The target is SecB, a protein-export chaperone from Gammaproteobacteria.

Target sequence: MQPIQDSSSARQLQILKLYLKDASFELPMGAALFGLNAQPAMKVDMDHNATQINAEQYEAVLRVSVTAQIEGKTAFMVEVHQAGLFLVKGLNTMELDAVTNAFFPNALFPYAREAVSDLVGKGGLPQLLLAPVNFDLLYAQRLQQRQAGAAKPTA

Its site combines two stretches of strand, their adjoining loops and a neighboring helix, and the binder is a 65-residue minibinder.

Starting design: MRIRTEAAFRSEEEFEEAKREMEEEERRRREEGDDDDDDDGYVAVLEFYIEFNGEPWYLLARVSR

On SecB, one stretch runs from Q39 to H48, the other from P126 to V133, and the helix presents F135, L138, Q141, R142 and Q145. Below, target residues are marked as SecB's, and all others belong to the binder. Each mutant is made from the incumbent, the best design so far, and compared with it. All structures and effects of substitutions are computed, not measured.

## Mutant 1

R2 lies against SecB D47, and R10 hydrogen-bonds to SecB Q39. Evaluate R2->K with R10->I: better binder, worse binder, or equivalent?

Prediction: Worse binder, so the starting design stays. The mutant cannot be placed reliably on the target, leaving no contacts to explain the result. Isoleucine cannot make arginine's side-chain hydrogen bond, which may contribute.

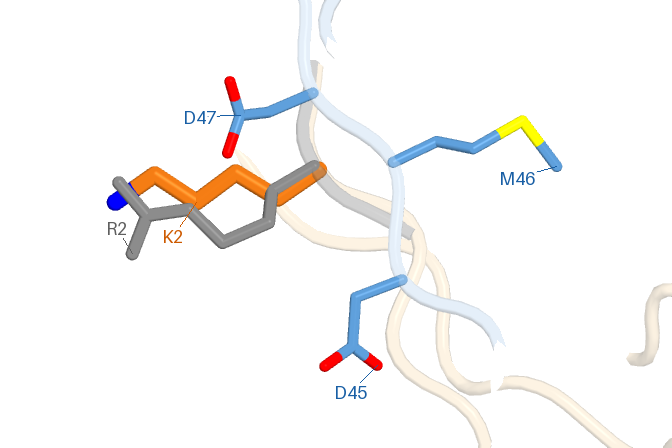
R2->K beside SecB D45, M46 and D47, with the old side chain gray, the new one orange and target residues blue. Throughout, dashed lines are the polar contacts of just the one model drawn; some don't hold up in repeat predictions, and the text doesn't count them.

## Mutant 2

In the first strand, M1 touches SecB H48 and L138, while T5 touches SecB K43 and V44. Hypothetically, would M1->Q with T5->A make this design worse or better at binding?

Prediction: Neither, and the pair is dropped. Q1 still touches SecB H48 but loses its backbone bond there, while A5 retains only backbone pairing with SecB V44. New packing between I3 and SecB M46 may offset the losses.

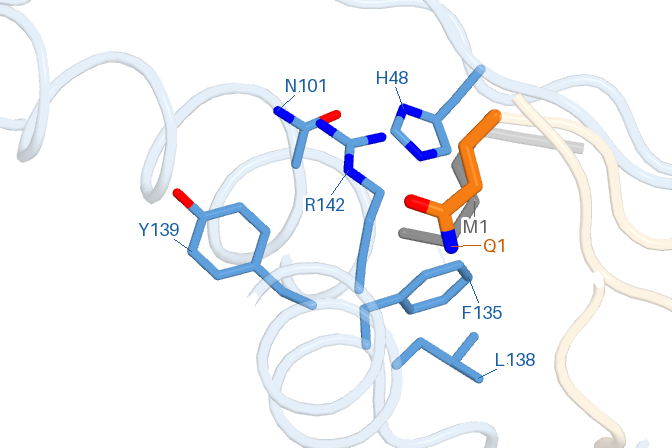
M1->Q near SecB H48, F135 and L138.

## Mutant 3

R2 rests on SecB D47, and the terminal R65 sits near the like-charged SecB R142. In the computational model, does R2->A with R65->K tighten or loosen the complex?

Prediction: Neither; the incumbent stays. A2 only grazes the target, K65 makes no lasting contact, and R4 now meets SecB D45. Neither replaced arginine seems essential, which casts suspicion on R10->I in the first mutant.

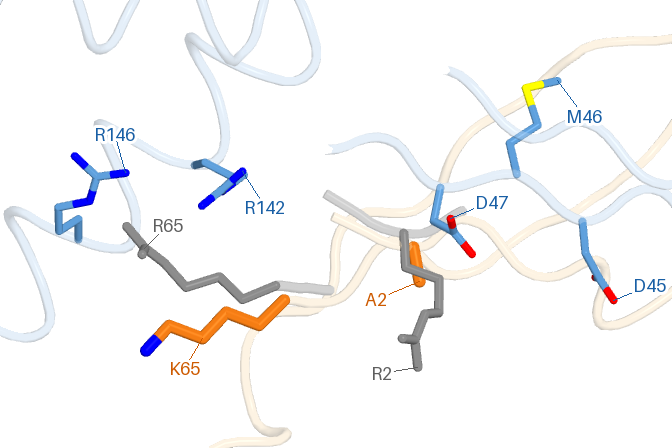
R2->A and R65->K with SecB M46, D47 and R142.

## Mutant 4

M1 contacts SecB H48 and L138, and the loop residue Y42 leans on SecB R142 and Q145. True or false: would M1->L with Y42->L favor binding relative to the incumbent?

Prediction: False; modelled binding is about the same, and neither is kept. L1 holds on to SecB L138 alone, and L42 hydrogen-bonds through its backbone to SecB Q145. Leucine plausibly preserves enough of methionine's nonpolar contact, and the tyrosine ring appears dispensable.

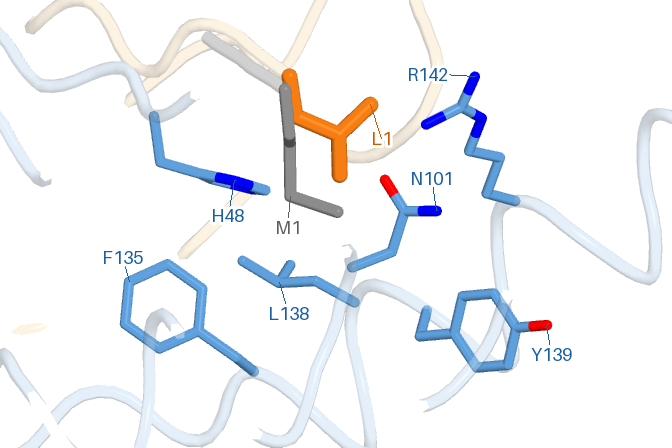
M1->L near SecB H48, F135 and L138.

## Mutant 5

Y42 lies on SecB R142 and Q145, while L59, in the third strand, touches SecB V44. Evaluate Y42->F with L59->I: better binder, worse binder, or equivalent?

Prediction: Better binder, and it becomes the incumbent. F42 only brushes SecB Q145 and I59 has no steady partner, so their own contacts do not explain the gain. The binder may settle differently, since I3, R4 and V43 gain packing against SecB M46, D45 and R142, respectively.

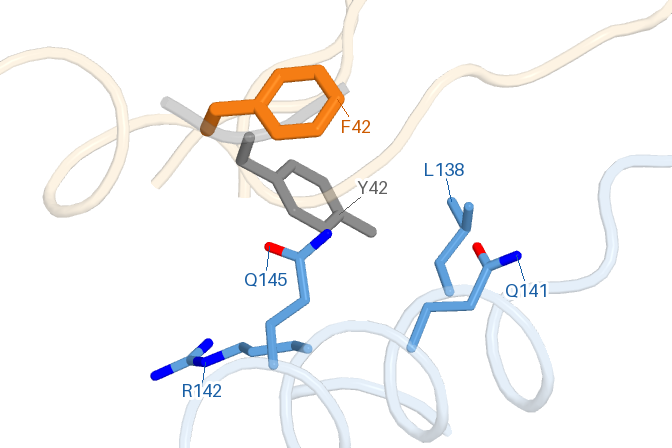
Y42->F beside SecB Q141, R142 and Q145.

## Mutant 6

M1 pairs its backbone with SecB H48 and touches SecB L138. Y49, in the second strand, pairs with and rests on SecB A131. Hypothetically, would M1->K with Y49->W make binding worse or better?

Prediction: Worse, and both are discarded. W49 keeps tyrosine's contacts. K1 gains a hydrogen bond to SecB N101 but leaves SecB L138 and approaches SecB R142. Repulsion between the positive charges is a plausible cause, although the bulkier tryptophan cannot be excluded.

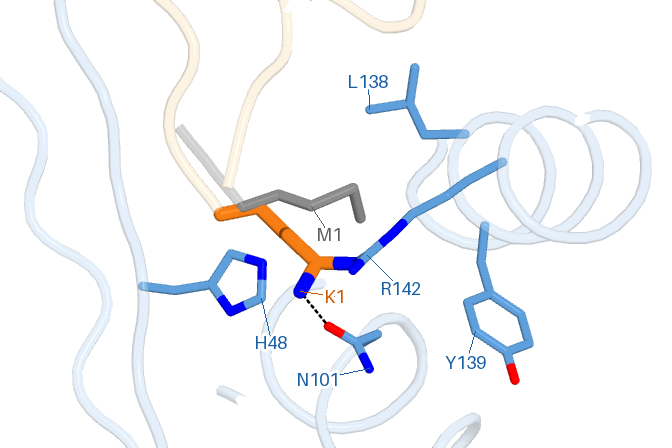
M1->K among SecB H48, N101, L138 and R142.

## Mutant 7

F48, in the second strand, sits against SecB V44, M46 and V133, while V63 touches SecB L138. In the computational model, does F48->N with V63->L tighten or loosen the complex?

Prediction: It loosens the modelled complex, so the incumbent stands. N48 hardly reaches the target, L63 shifts to SecB R142, and V43 loses contacts with the target helix. A polar amide probably suits this hydrophobic patch poorly, though L63 may share the blame.

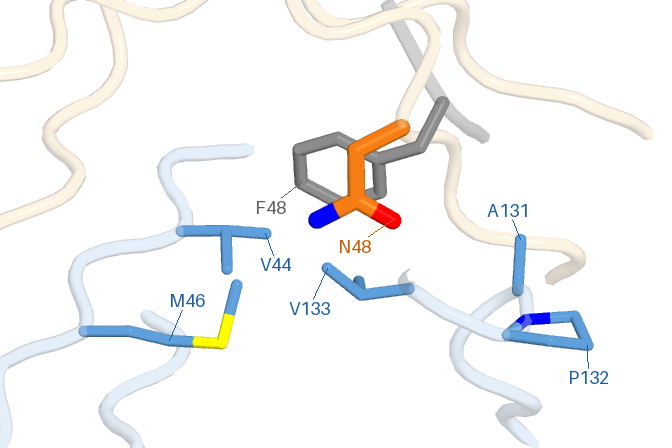
F48->N facing SecB V44, M46 and V133.

## Mutant 8

A8, in the first strand, grazes SecB M42. W57, in the third, covers SecB P40 and M42 and hydrogen-bonds to that proline's backbone. True or false: would A8->S with W57->I favor binding?

Prediction: True, and both are carried forward. S8 remains a glancing contact, I57 keeps only SecB M42, and R10 now bonds to the backbone of SecB P40. Removing the large indole may give R10 room, but neither substitution is tested alone.

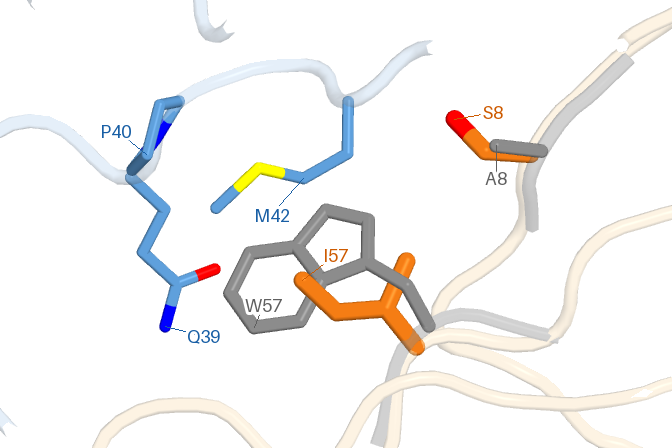
W57->I and A8->S near SecB Q39, P40 and M42.

## Mutant 9

R4 touches SecB D45 and M46 and forms a salt bridge with SecB D47. F52, in the second strand, nestles among SecB P40, M42, F76, P126 and L128. Evaluate R4->M with F52->R: better binder, worse binder, or equivalent?

Prediction: Worse binder, and it is set aside. M4 skims the surface without a salt bridge, and R52 reaches only SecB P126. Either loss could matter: one removes a complementary charge, and the other offers a charge to a nonpolar pocket.

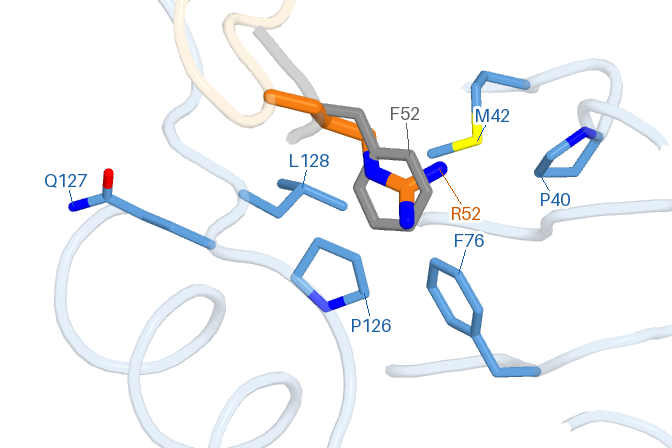
F52->R with SecB P40, M42, F76, P126 and L128.

## Mutant 10

In the second strand, V43 contacts SecB Q141, R142 and Q145, while I50 touches SecB M42, V44, L128 and L130. Hypothetically, would V43->S with I50->V make binding worse or better?

Prediction: Better, giving a new incumbent. S43 keeps just its backbone bond to SecB Q145, and V50 touches only SecB L128. However, F42 now lies on SecB Q141 and R142, and S8 on SecB M42. Smaller side chains may let other residues seat more closely.

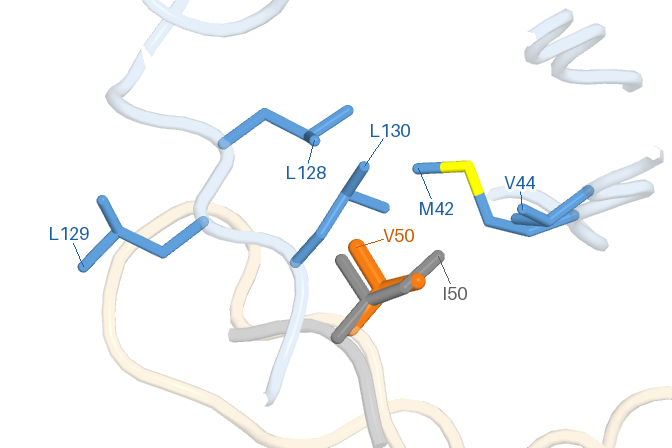
I50->V among SecB M42, V44, L128 and L130.

## Mutant 11

A44 lightly touches SecB Q141, while F52 fills its nonpolar pocket and bonds through its backbone to SecB Q39. In the computational model, does A44->N with F52->P tighten or loosen the complex?

Prediction: It loosens the modelled complex greatly and is rejected. N44 gains a hydrogen bond to SecB Q141, but P52 retains only SecB L128. Proline is the likelier culprit, since it fills less space than phenylalanine and tends to distort strands.

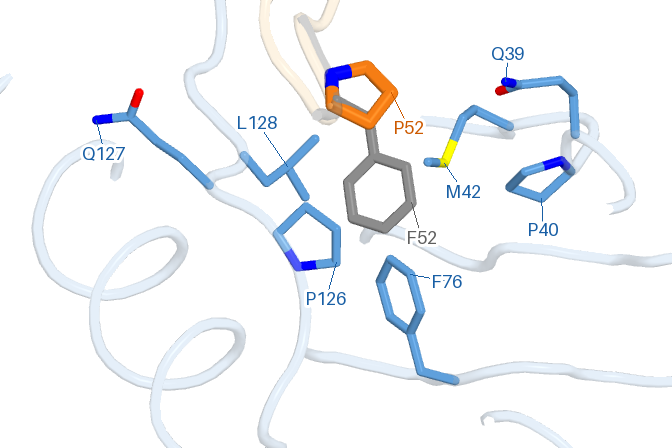
F52->P with SecB M42, F76, P126 and L128.

## Mutant 12

E55, in the third strand, just reaches SecB Q39. True or false: would E55->Q favor binding relative to the incumbent?

Prediction: False; binding is expected to be essentially unaffected, and E55 stays. Q55 makes the same faint contact, suggesting that this charge matters little at the rim of the interface.

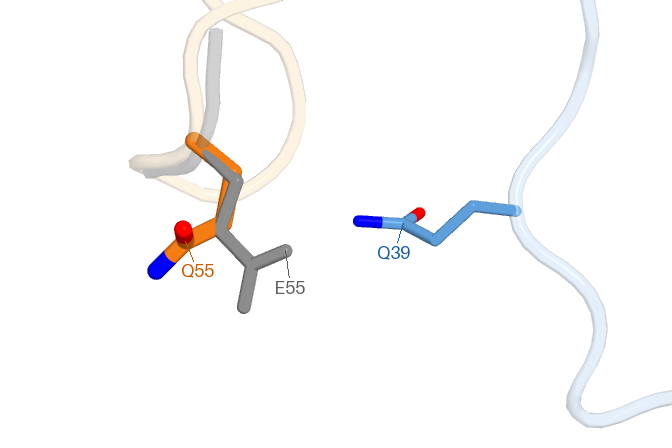
E55->Q beside SecB Q39.

## Mutant 13

S8 touches SecB M42 and hydrogen-bonds to its backbone, while V50 rests on SecB L128. Evaluate S8->E with V50->A: better binder, worse binder, or equivalent?

Prediction: Equivalent, so the incumbent remains. E8 preserves the hydrogen bond and lies against SecB A41, and A50 meets SecB L130. F48 gains contacts with SecB M46 and F109, perhaps compensating for the smaller side chain nearby.

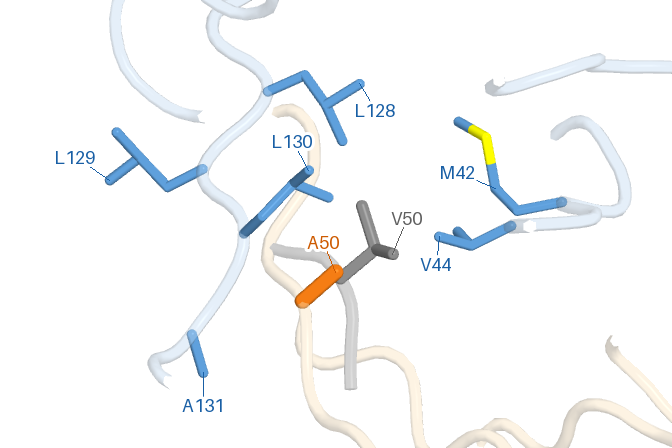
V50->A among SecB M42, V44, L128 and L130.

## Mutant 14

S43 bonds through its backbone to SecB Q145, and V50 contacts SecB L128. Hypothetically, would S43->R with V50->Y make binding worse or better?

Prediction: Much worse, and neither is kept. R43 retains the backbone bond and Y50 touches SecB M42, L128 and L130, yet N53 loses its backbone pairing with SecB Q127 and S8 its packing against SecB M42. The ring may wedge the partners apart, although arginine near the target helix could also contribute.

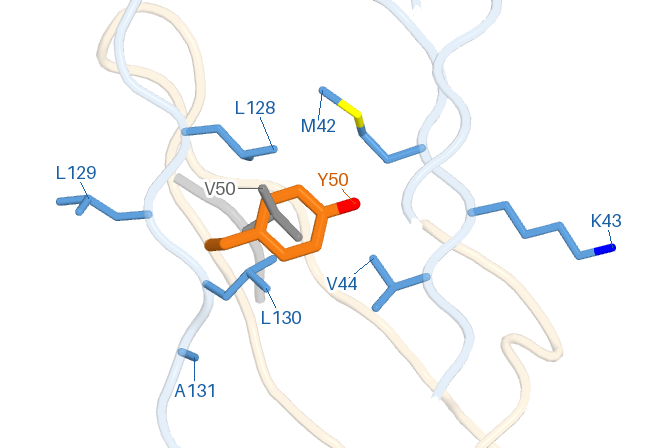
V50->Y among SecB M42, V44, L128 and L130.

## Mutant 15

Y49 pairs its backbone with SecB A131 and also lies against that residue. In the computational model, does Y49->E tighten or loosen the complex?

Prediction: Neither; modelled binding is about the same, and Y49 stays. E49 loses the packing but keeps the pairing, so this position seems to contribute mainly through its backbone.

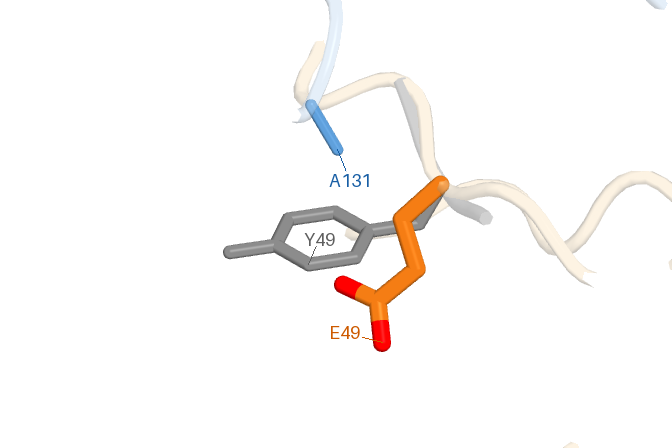
Y49->E beside SecB A131.

## Mutant 16

In the incumbent, the only packing partner of F48 is SecB V44. True or false: would F48->I favor binding?

Prediction: True, and the substitution is adopted. I48 keeps that contact, while L46 gains SecB V133 and I59 gains SecB V44. Unlike asparagine, isoleucine is hydrophobic and favors strands, and its smaller size relative to phenylalanine probably lets neighboring side chains reach the target.

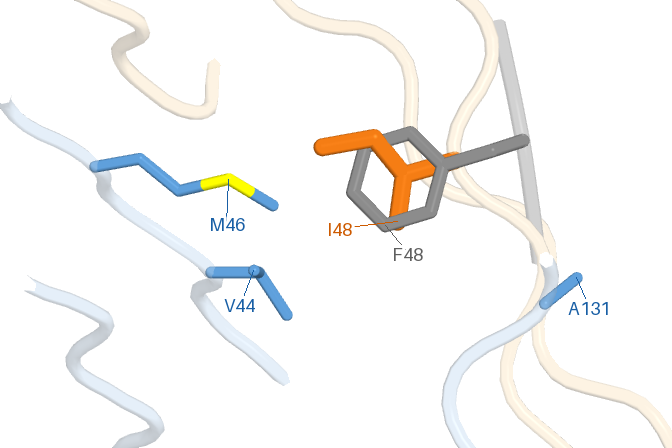
F48->I facing SecB V44, M46 and A131.

## Mutant 17

E51 pairs its backbone with SecB L129, and E55 grazes SecB Q39. Evaluate E51->H with E55->Q: better binder, worse binder, or equivalent?

Prediction: Equivalent, and the incumbent stays. H51 and Q55 reproduce the old contacts. Position 51 probably tolerates the exchange because its hydrogen bonding uses main-chain atoms.

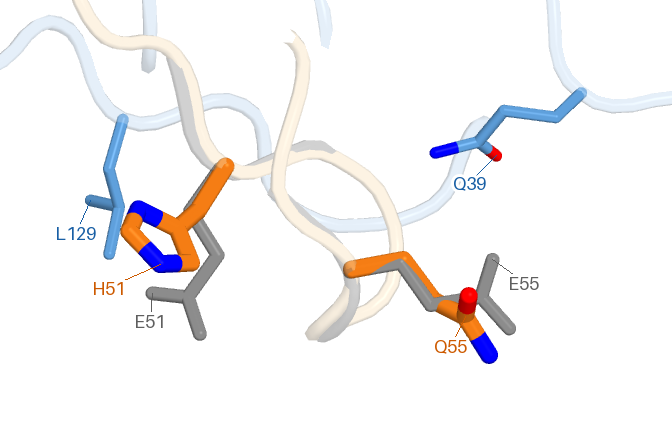
E51->H and E55->Q with SecB L129 and Q39.

## What does SecB want from a binder?

The best design is mutant 16, predicted to bind far better than the start, with a confidently modelled interface. It carries A8->S, Y42->F, V43->S, F48->I, I50->V, W57->I and L59->I.

Final design: MRIRTEASFRSEEEFEEAKREMEEEERRRREEGDDDDDDDGFSAVLEIYVEFNGEPIYILARVSR

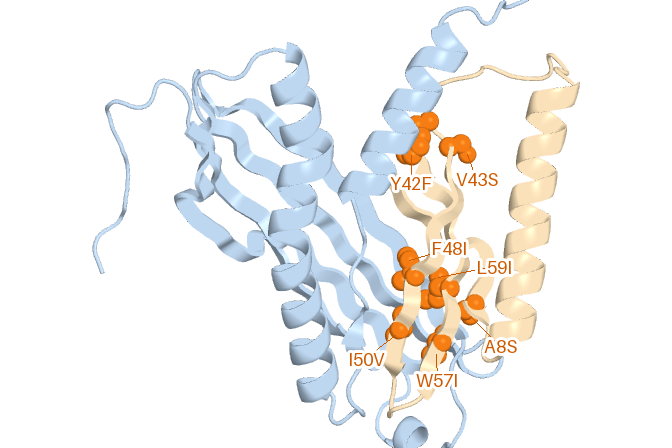
The whole final complex, with SecB pale blue, the binder pale orange and side chains that differ from the start as orange spheres.

The predictions favor a binder that pairs its backbone with both stretches of the site. M1 and I3 pair with SecB H48 and M46, while Y49, E51 and N53 pair with SecB A131, L129 and Q127. Some side-chain variation is tolerated here, including glutamate at 49 and histidine at 51.

Between these pairings, the predictions favor compact hydrophobic residues: I48, V50, I57 and I59 together cover SecB M42, V44 and L128. Only the benefit of I48 is isolated, since the others arrive in pairs. Position 52 appears to need a large nonpolar side chain such as phenylalanine for the pocket around SecB F76. Around this core, R4 forms a salt bridge with SecB D47, R10 touches SecB Q39, and F42, S43, L46 and V63 meet the target helix.

The predictions argue against asparagine at 48, a bulky ring at 50, arginine or proline at 52, isoleucine at 10, and lysine at 1 near SecB R142, although each warning comes from a double mutant. Overall, they favor side chains that fit the hydrophobic surface while leaving the backbone pairing intact.